Client: The target is a glycosyltransferase from Alphaproteobacteria: MKRTLIIMIKEPRPGRVKTRLGRDIGVLPATWWFRHQSARLIRSLRDPRWQIVLAVAPDLAVRSKVWPADLPRWPQGQGDLGARMKRMLKSATGPVCLIGADIPGITRNHISRAFSALGNHDAVFGPAADGGYWLAGAKHPSRLPQDMFEDVRWSSEHALADTLNTLPGWRIALTDTLQDVDTATDLPRR

The starting design is a 65-residue minibinder: MRKKVRVSEADIAEMRRDAREFLRELGADESDDDAVIDRMVRVGIALMELEASGLSPEDYTYFAN

Modelled complex:
């Protein structure tokens, strides 16, 4: 079965992405930066071991010229974040991993390890240091529970734990932890 | 302190091209305004250097755009 890497990405419009960053550096620079860095991320994650699919929002962004024309685009659809993530995961027919478009430092090795974990597990998550996660994946996405992601406290330190509670009895792997803002408590002083 | 990563001339040229294209796509005459483009590039350089030193803006945590 072909591996699918889904990248959830909003169309980069002023005032609709990176709004907190925009307050500090201006709306246009923040929007431009999101667009620039997401393009670099997409390019850096291209690999023959998986097919990248862009899960886009709003739905009409399937027509946007901002992203590479050779990559398939799926509309995220309506609903909260959990509903959209579940819909995107269930649209894949083989092993699937799903990430956001704005987390720095994701490499092809990170993605490869996440897919490898699905060899012996039903699902995989990449923890973030703050209690969230940067990656969610499933070996057999058609089998995901109807109520996956229900009642998850998004944008909080509880997001990963709440998500795991929606998968009772599943064999879950945790892969690399990202969002390592700085483990430099013992950095050399040079 | 982590090694500093220098932003290359190639990265700067790419940022400048992307910034110009971005403004043009918004339909603004300012696509040719070097001062606006220079500001965007300076912001991009600062943000790349921040990320390379292991720090990131708060907006980078998880699926919550």
């Amino acid at each position: 079965m072909k591996r699918t890497l889904i990248i959830m990405i909003k169309e980069p419009r002023p005032g609709r992405v990176k709004t907190r960053l925009g307050r500090d550096i201006g709306v246009l620079p923040a929007t431009w930066w999101f667009r620039h860095q997401s393009a670099r991320l997409i390019r850096s994650l291209r690999d023959p071991r998986w097919q990248i699919v862009l899960a886009v929002a709003p739905d009409l962004a399937v027509r946007s010229k901002v992203w590479p024309a050779d990559l398939p685009r799926w509309p995220q659809g309506q609903g909260d974040l959990g509903a959209r993530m579940k819909r995107m995961l269930k649209s894949a027919t083989g092993p699937v991993c799903l990430i956001g478009a704005d987390i720095p430092g994701i490499t092809r090795n990170h993605i490869s390890r996440a897919f490898s974990a699905l060899g012996n597990h039903d699902a995989v998550f990449g923890p973030a240091a703050d209690g969230g996660y940067w990656l969610a994946g499933a070996k057999h996405p058609s089998r995901l529970p109807q109520d996956m992601f229900e009642d998850v406290r998004w944008s909080s330190e509880h997001a990963l734990a709440d998500t795991l509670n929606t998968l009772p009895g599943w064999r879950i792997a945790l892969t690399d932890t990202l969002q390592d803002v700085d483990t430099a408590t013992d950095l050399p002083r040079r | 302190m982590r090694k500093k990563v220098r932003v290359s001339e190639a990265d700067i040229a790419e940022m400048r091209r992307d910034a110009r294209e971005f403004l043009r796509e918004l339909g603004a005459d300012e696509s040719d305004d070097d001062a606006v483009i220079d500001r965007m590039v300076r912001v991009g350089i600062a943000l790349m250097e921040l990320e390379a030193s292991g720090l990131s803006p708060e907006d980078y945590t998880y699926f919550a755009n």

Where do they meet?

Consultant: Two binder helices lie against the target helix bearing Trp32, Trp33, Arg35 and His36. The binder's tail reaches past target Pro104 into a hydrophobic pocket around Tyr133 and Trp134. All structures and effects here are computed predictions, not measurements.

Client: Gain, loss or no change from A19E?

Consultant: A large predicted loss. Ala19, in the binder's first helix, rests against target Trp32, and the variant has no reliable placement. A bigger, charged side chain probably fits poorly against that ring.

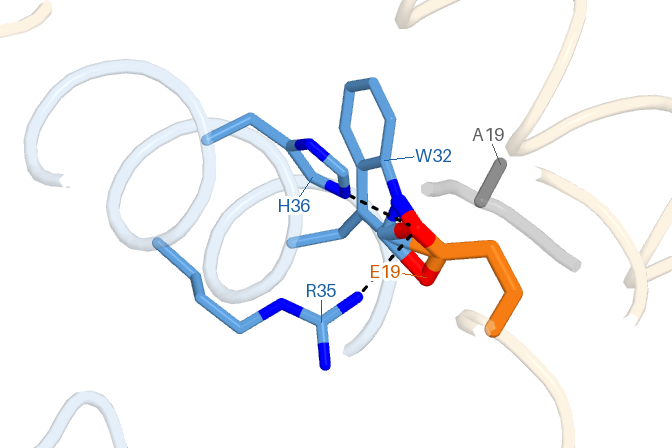
A19E near target Trp32, Arg35 and His36, with the old side chain gray, the new one orange and target residues blue. Throughout, dashed lines are the polar contacts of just the one model drawn; the text counts only contacts that most of the models share.

Client: Is E14Q+L47K+D59S a weaker or stronger partner?

Consultant: Apparently neither, in the model. The binder shifts, losing salt bridges from Glu14 to target Arg43 and from Asp59 to target Arg20. Its Lys47 still lies against target Trp33, and new contacts elsewhere may compensate.

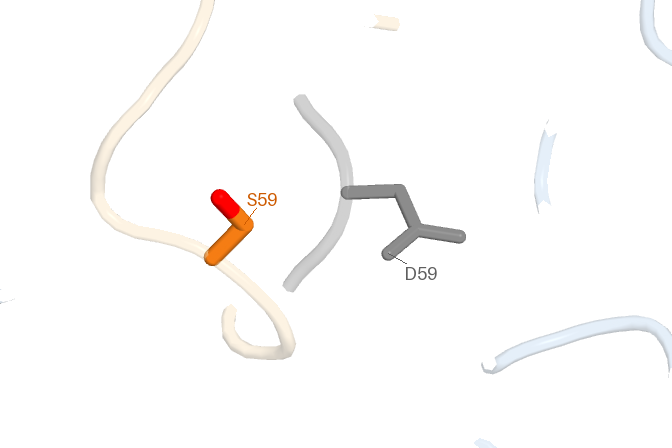
D59S, with the old binder overlaid on the new pose.

Client: How do you rate D11E+Y62K+F63Y?

Consultant: Most likely neutral for predicted binding. Binder position 11 makes no lasting contact either way. The pose moves and both mutated tail residues disengage, including position 63 from the pocket. The contacts don't explain why this costs so little.

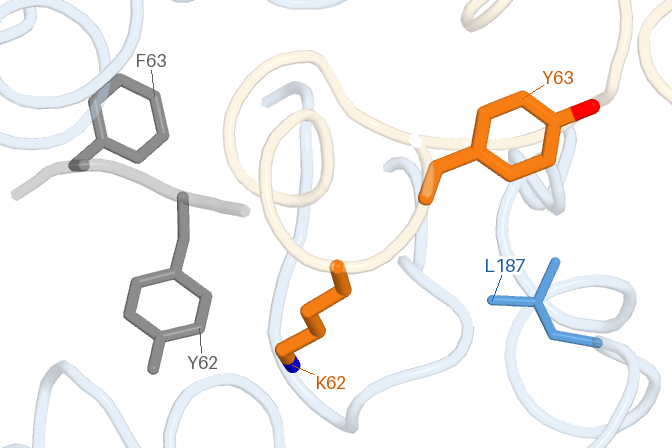
F63Y and Y62K near target Leu187, with the old binder overlaid on the new pose.

Client: Does D18E give better affinity than the current lead?

Consultant: No, about equal predicted affinity. Binder Asp18 hydrogen-bonds to target His36, whereas the longer glutamate only grazes target Trp32. New packing on target Leu28 may offset the lost contacts.

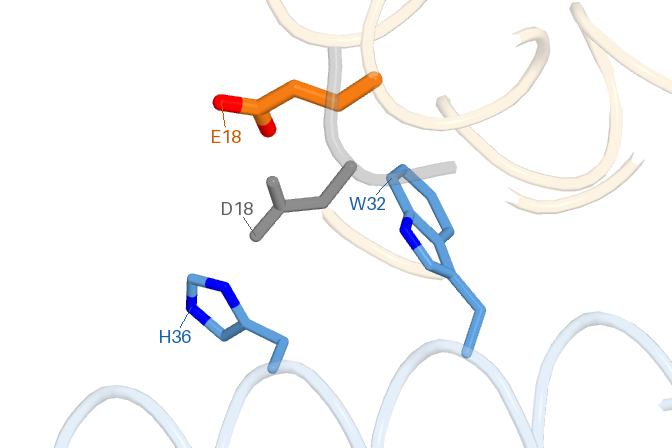
D18E near target Trp32 and His36.

Client: Gain, loss or no change from F22Y?

Consultant: A predicted loss. Binder Phe22 nestles among target Leu28, Thr31, Trp32 and Arg35, but the tyrosine variant finds no convincing pose. Its hydroxyl may lack room or a partner.

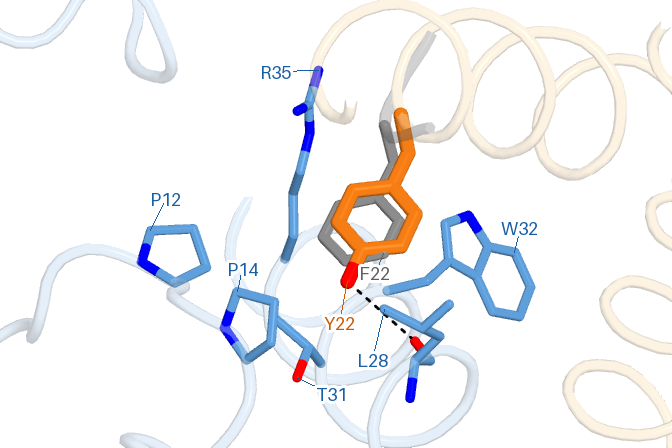
F22Y among target Leu28, Thr31, Trp32 and Arg35.

Client: Is E14S+R39E+E51N weaker or stronger?

Consultant: Weaker, the model suggests, with an uncertain pose. In the current lead, these positions bridge to target Arg43 and hydrogen-bond to its Ile25 backbone and Gln37. No single mutation can be blamed.

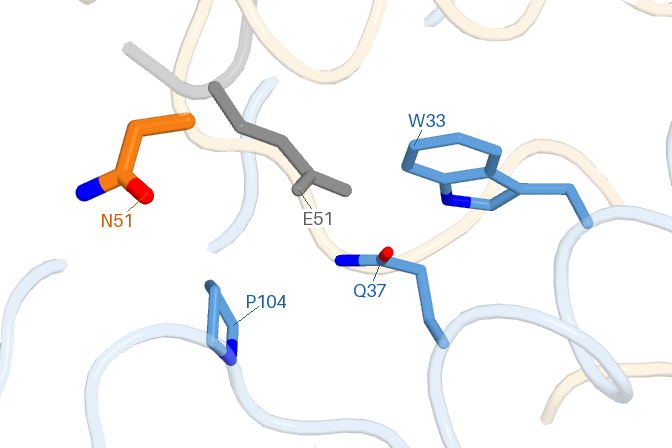
E51N near target Trp33, Gln37 and Pro104.

Client: How would you rate M1W?

Consultant: Neutral, by prediction. Neither side chain at the binder's N-terminus keeps steady contact with the target.

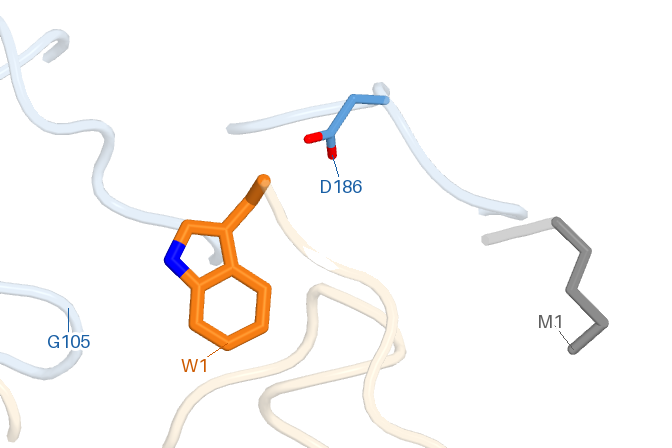
M1W near target Gly105 and Asp186, with the old binder overlaid on the new pose.

Client: Does E21S+R39W+L47E improve affinity?

Consultant: No, much poorer predicted affinity, with no dependable pose. The mutations remove a salt bridge to target Arg35, replace the arginine that bonds to its Ile25 backbone, and put an acid where leucine covers its Trp33. Any could contribute.

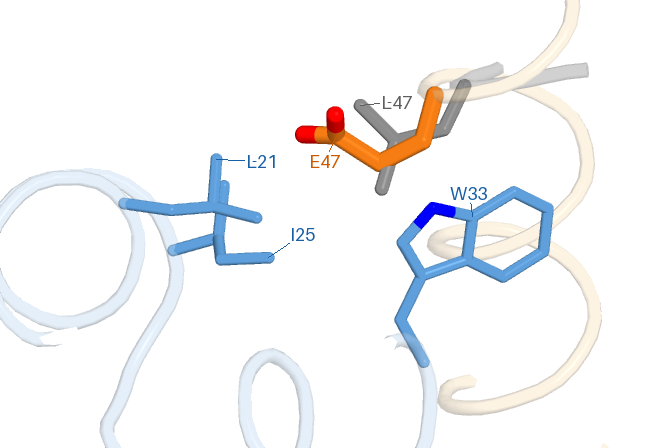
L47E near target Leu21, Ile25 and Trp33, with the variant overlaid on the earlier pose.

Client: Gain, loss or no change from E51Q?

Consultant: A predicted gain, making this the current lead. In the binder's second helix, Gln51 keeps the hydrogen bond to target Gln37, although contact with target Pro104 and binder Asp59's salt bridge disappear. An uncharged amide may be easier to bury here, but the contacts alone don't explain the gain.

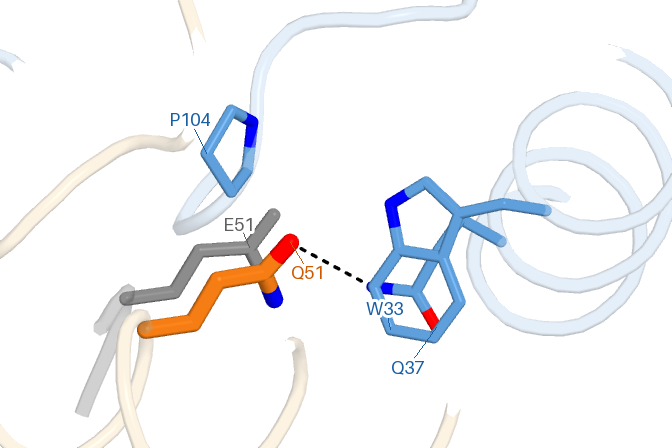
E51Q near target Trp33, Gln37 and Pro104.

Client: Is T61N+Y62K+F63Y a weaker or stronger partner?

Consultant: Neither, as modelled. Binder position 61 stays peripheral, while 62 and 63 again disengage as the pose shifts. Even the backbone hydrogen bond to target Tyr133 goes, so the contacts leave the tie unexplained.

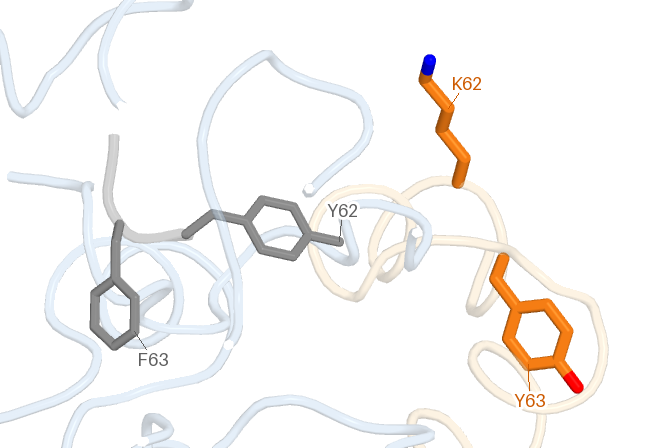
F63Y and Y62K, with the old binder overlaid on the new pose.

Client: How do you rate L47I+G54Q+Y60V?

Consultant: Very harmful to predicted binding. Binder Ile47 retains target Trp33, and Gln54 meets target Val181. At binder position 60, valine touches target Ile103 instead of spanning Pro104 and Val181. Losing the ring may matter, though it isn't isolated here.

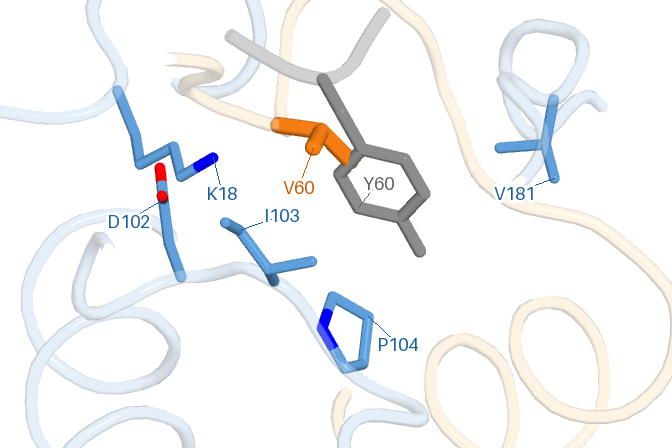
Y60V near target Ile103, Pro104 and Val181.

Client: Does E25D+T61I+A64L beat the current lead's affinity?

Consultant: No, it is predicted to be about equal. The shorter binder Asp25 still pairs with target Arg35. The pose shifts, position 64 loses its backbone bond to target Ser155, and neither new hydrophobic side chain finds much to pack against.

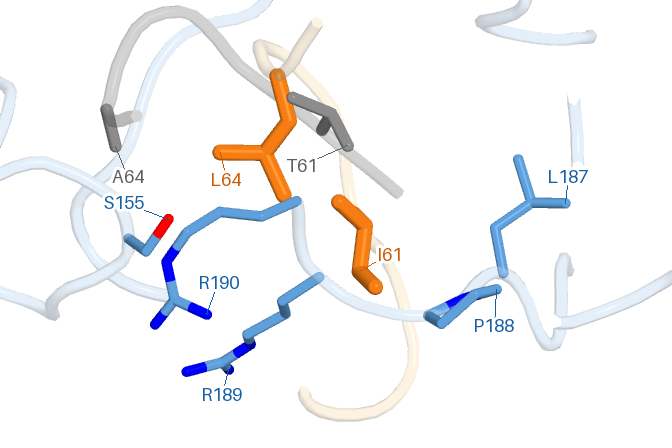
A64L and T61I near target Ser155 and Leu187 to Arg190, with the old binder overlaid on the new pose.

Client: Gain, loss or no change from V7K+M40I+Y62K?

Consultant: A large predicted gain, so all three join E51Q in the current lead. Binder Lys7 has no steady contact. Ile40 keeps target Trp32 and trades Leu28 for Pro29. Binder Lys62 gives up tyrosine's packing on target Ile103 and Trp134 but forms salt bridges with Asp130 and Asp180. That charge match is a plausible contributor, though unproven, and it is absent from both variants pairing Y62K with F63Y.

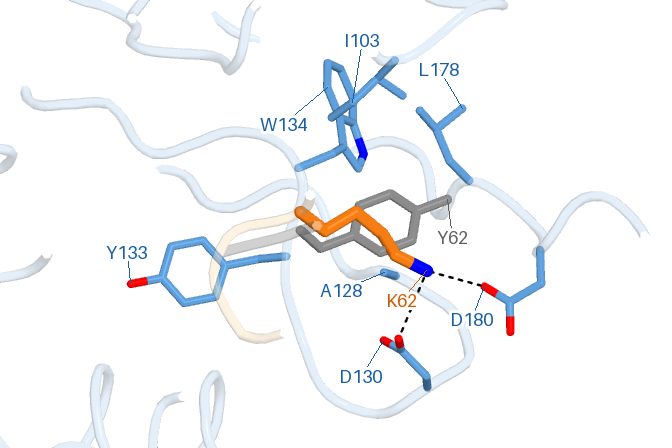
Y62K near target Ala128, Asp130, Trp134 and Asp180.

Client: Is L47W+M48Y+Y60H weaker or stronger?

Consultant: Much weaker, the prediction says. Binder Trp47 leaves target Trp33 and Pro188 for Leu21 and Ile25, Tyr48 loses target His36, and His60 leaves target Pro104 and Val181. The added bulk on the second helix may drive the accompanying shift in pose.

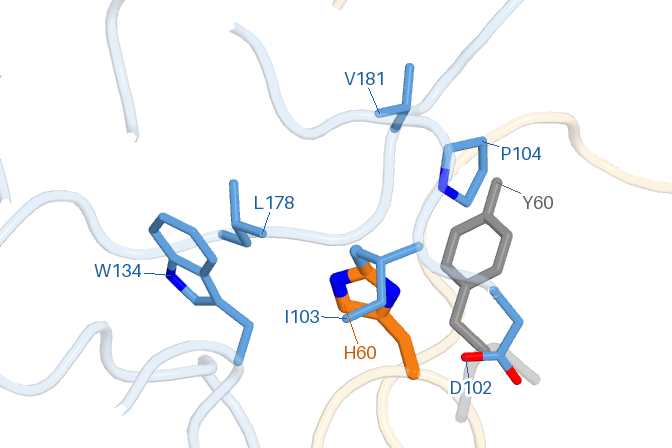
Y60H near target Ile103, Pro104, Leu178 and Val181.

Client: How would you rate L26I+L47M+K62Q?

Consultant: Harmful, going by the model. Binder Ile26 keeps target Pro14, and Met47 keeps target Trp33 but loses Pro188. Neutral Gln62 forfeits the salt bridges to target Asp130 and Asp180, which fits a role for lysine's charge without proving it.

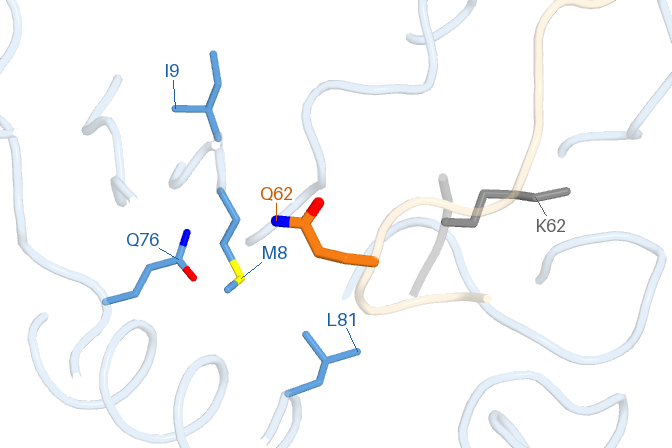
K62Q near target Met8 and Leu81, with the old binder overlaid on the new pose.

Client: Does Y60F give better affinity than the current lead?

Consultant: No, far poorer predicted affinity. Binder Tyr60 lies on target Pro104 and Val181, whereas phenylalanine merely brushes Asp102. Binder Leu55 also loses its packing. The hydroxyl may help seat the tail, although no hydrogen bond from it is evident.

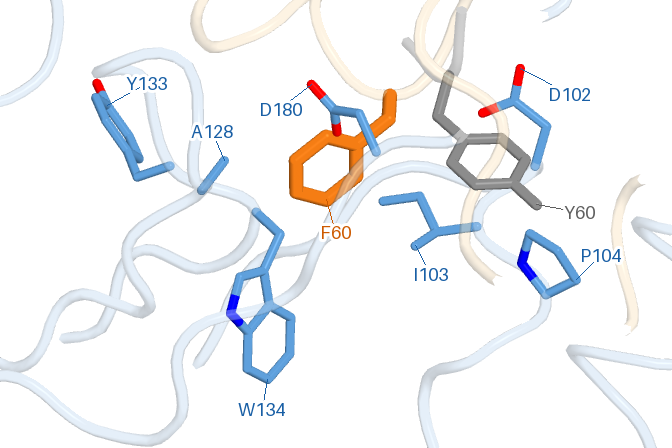
Y60F near target Asp102, Ile103 and Pro104.

Client: Gain, loss or no change from R42E?

Consultant: No predicted change. Binder Arg42 only skims target Arg189 and Arg190, and glutamate forms no lasting pair with either. Binder Lys62 also loses its bridge to target Asp180 without apparent cost.

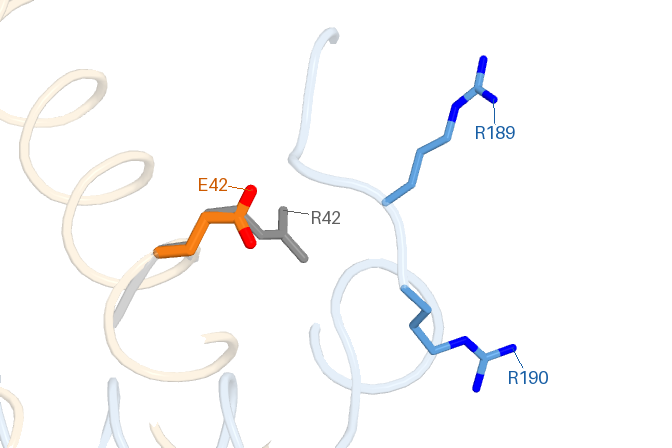
R42E near target Arg189 and Arg190.

Client: Which design comes out best overall?

Consultant: V7K+M40I+E51Q+Y62K, with a confidently modelled interface and predicted binding far better than the start: MRKKVRKSEADIAEMRRDAREFLRELGADESDDDAVIDRIVRVGIALMELQASGLSPEDYTKFAN

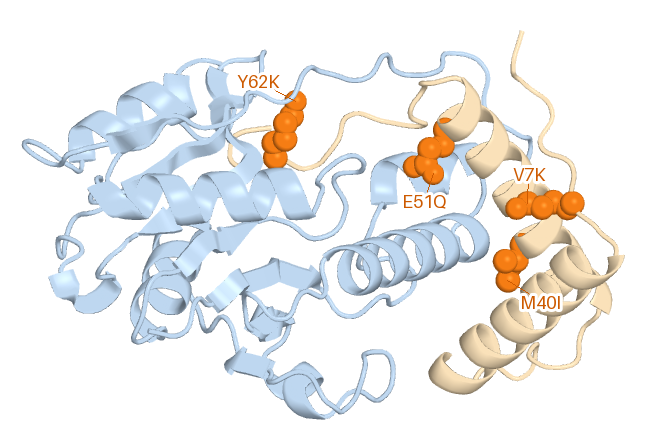
The final complex, with the target pale blue, the binder pale orange and side chains that differ from the start as orange spheres.

Client: What does this target want from a binder?

Consultant: The predictions favor nonpolar cover for target Leu28, Pro29, Trp32 and Trp33, supplied by binder Phe22, Ile40 and Leu47, with a small residue at 19. They prefer glutamine to glutamate at binder position 51, and either acid at 25 can pair with target Arg35.

In the binder's tail, they favor tyrosine at 60, against target Pro104 and Val181, and probably lysine at 62, facing target Asp130 and Asp180. Binder Phe63 fills the hydrophobic pocket, though variants lacking that contact can hold level.

The clearest mutations to avoid are A19E, F22Y and Y60F. Replacing binder Arg39, or putting an acid or a large ring at 47, is also suspect, but only on evidence from combined mutations.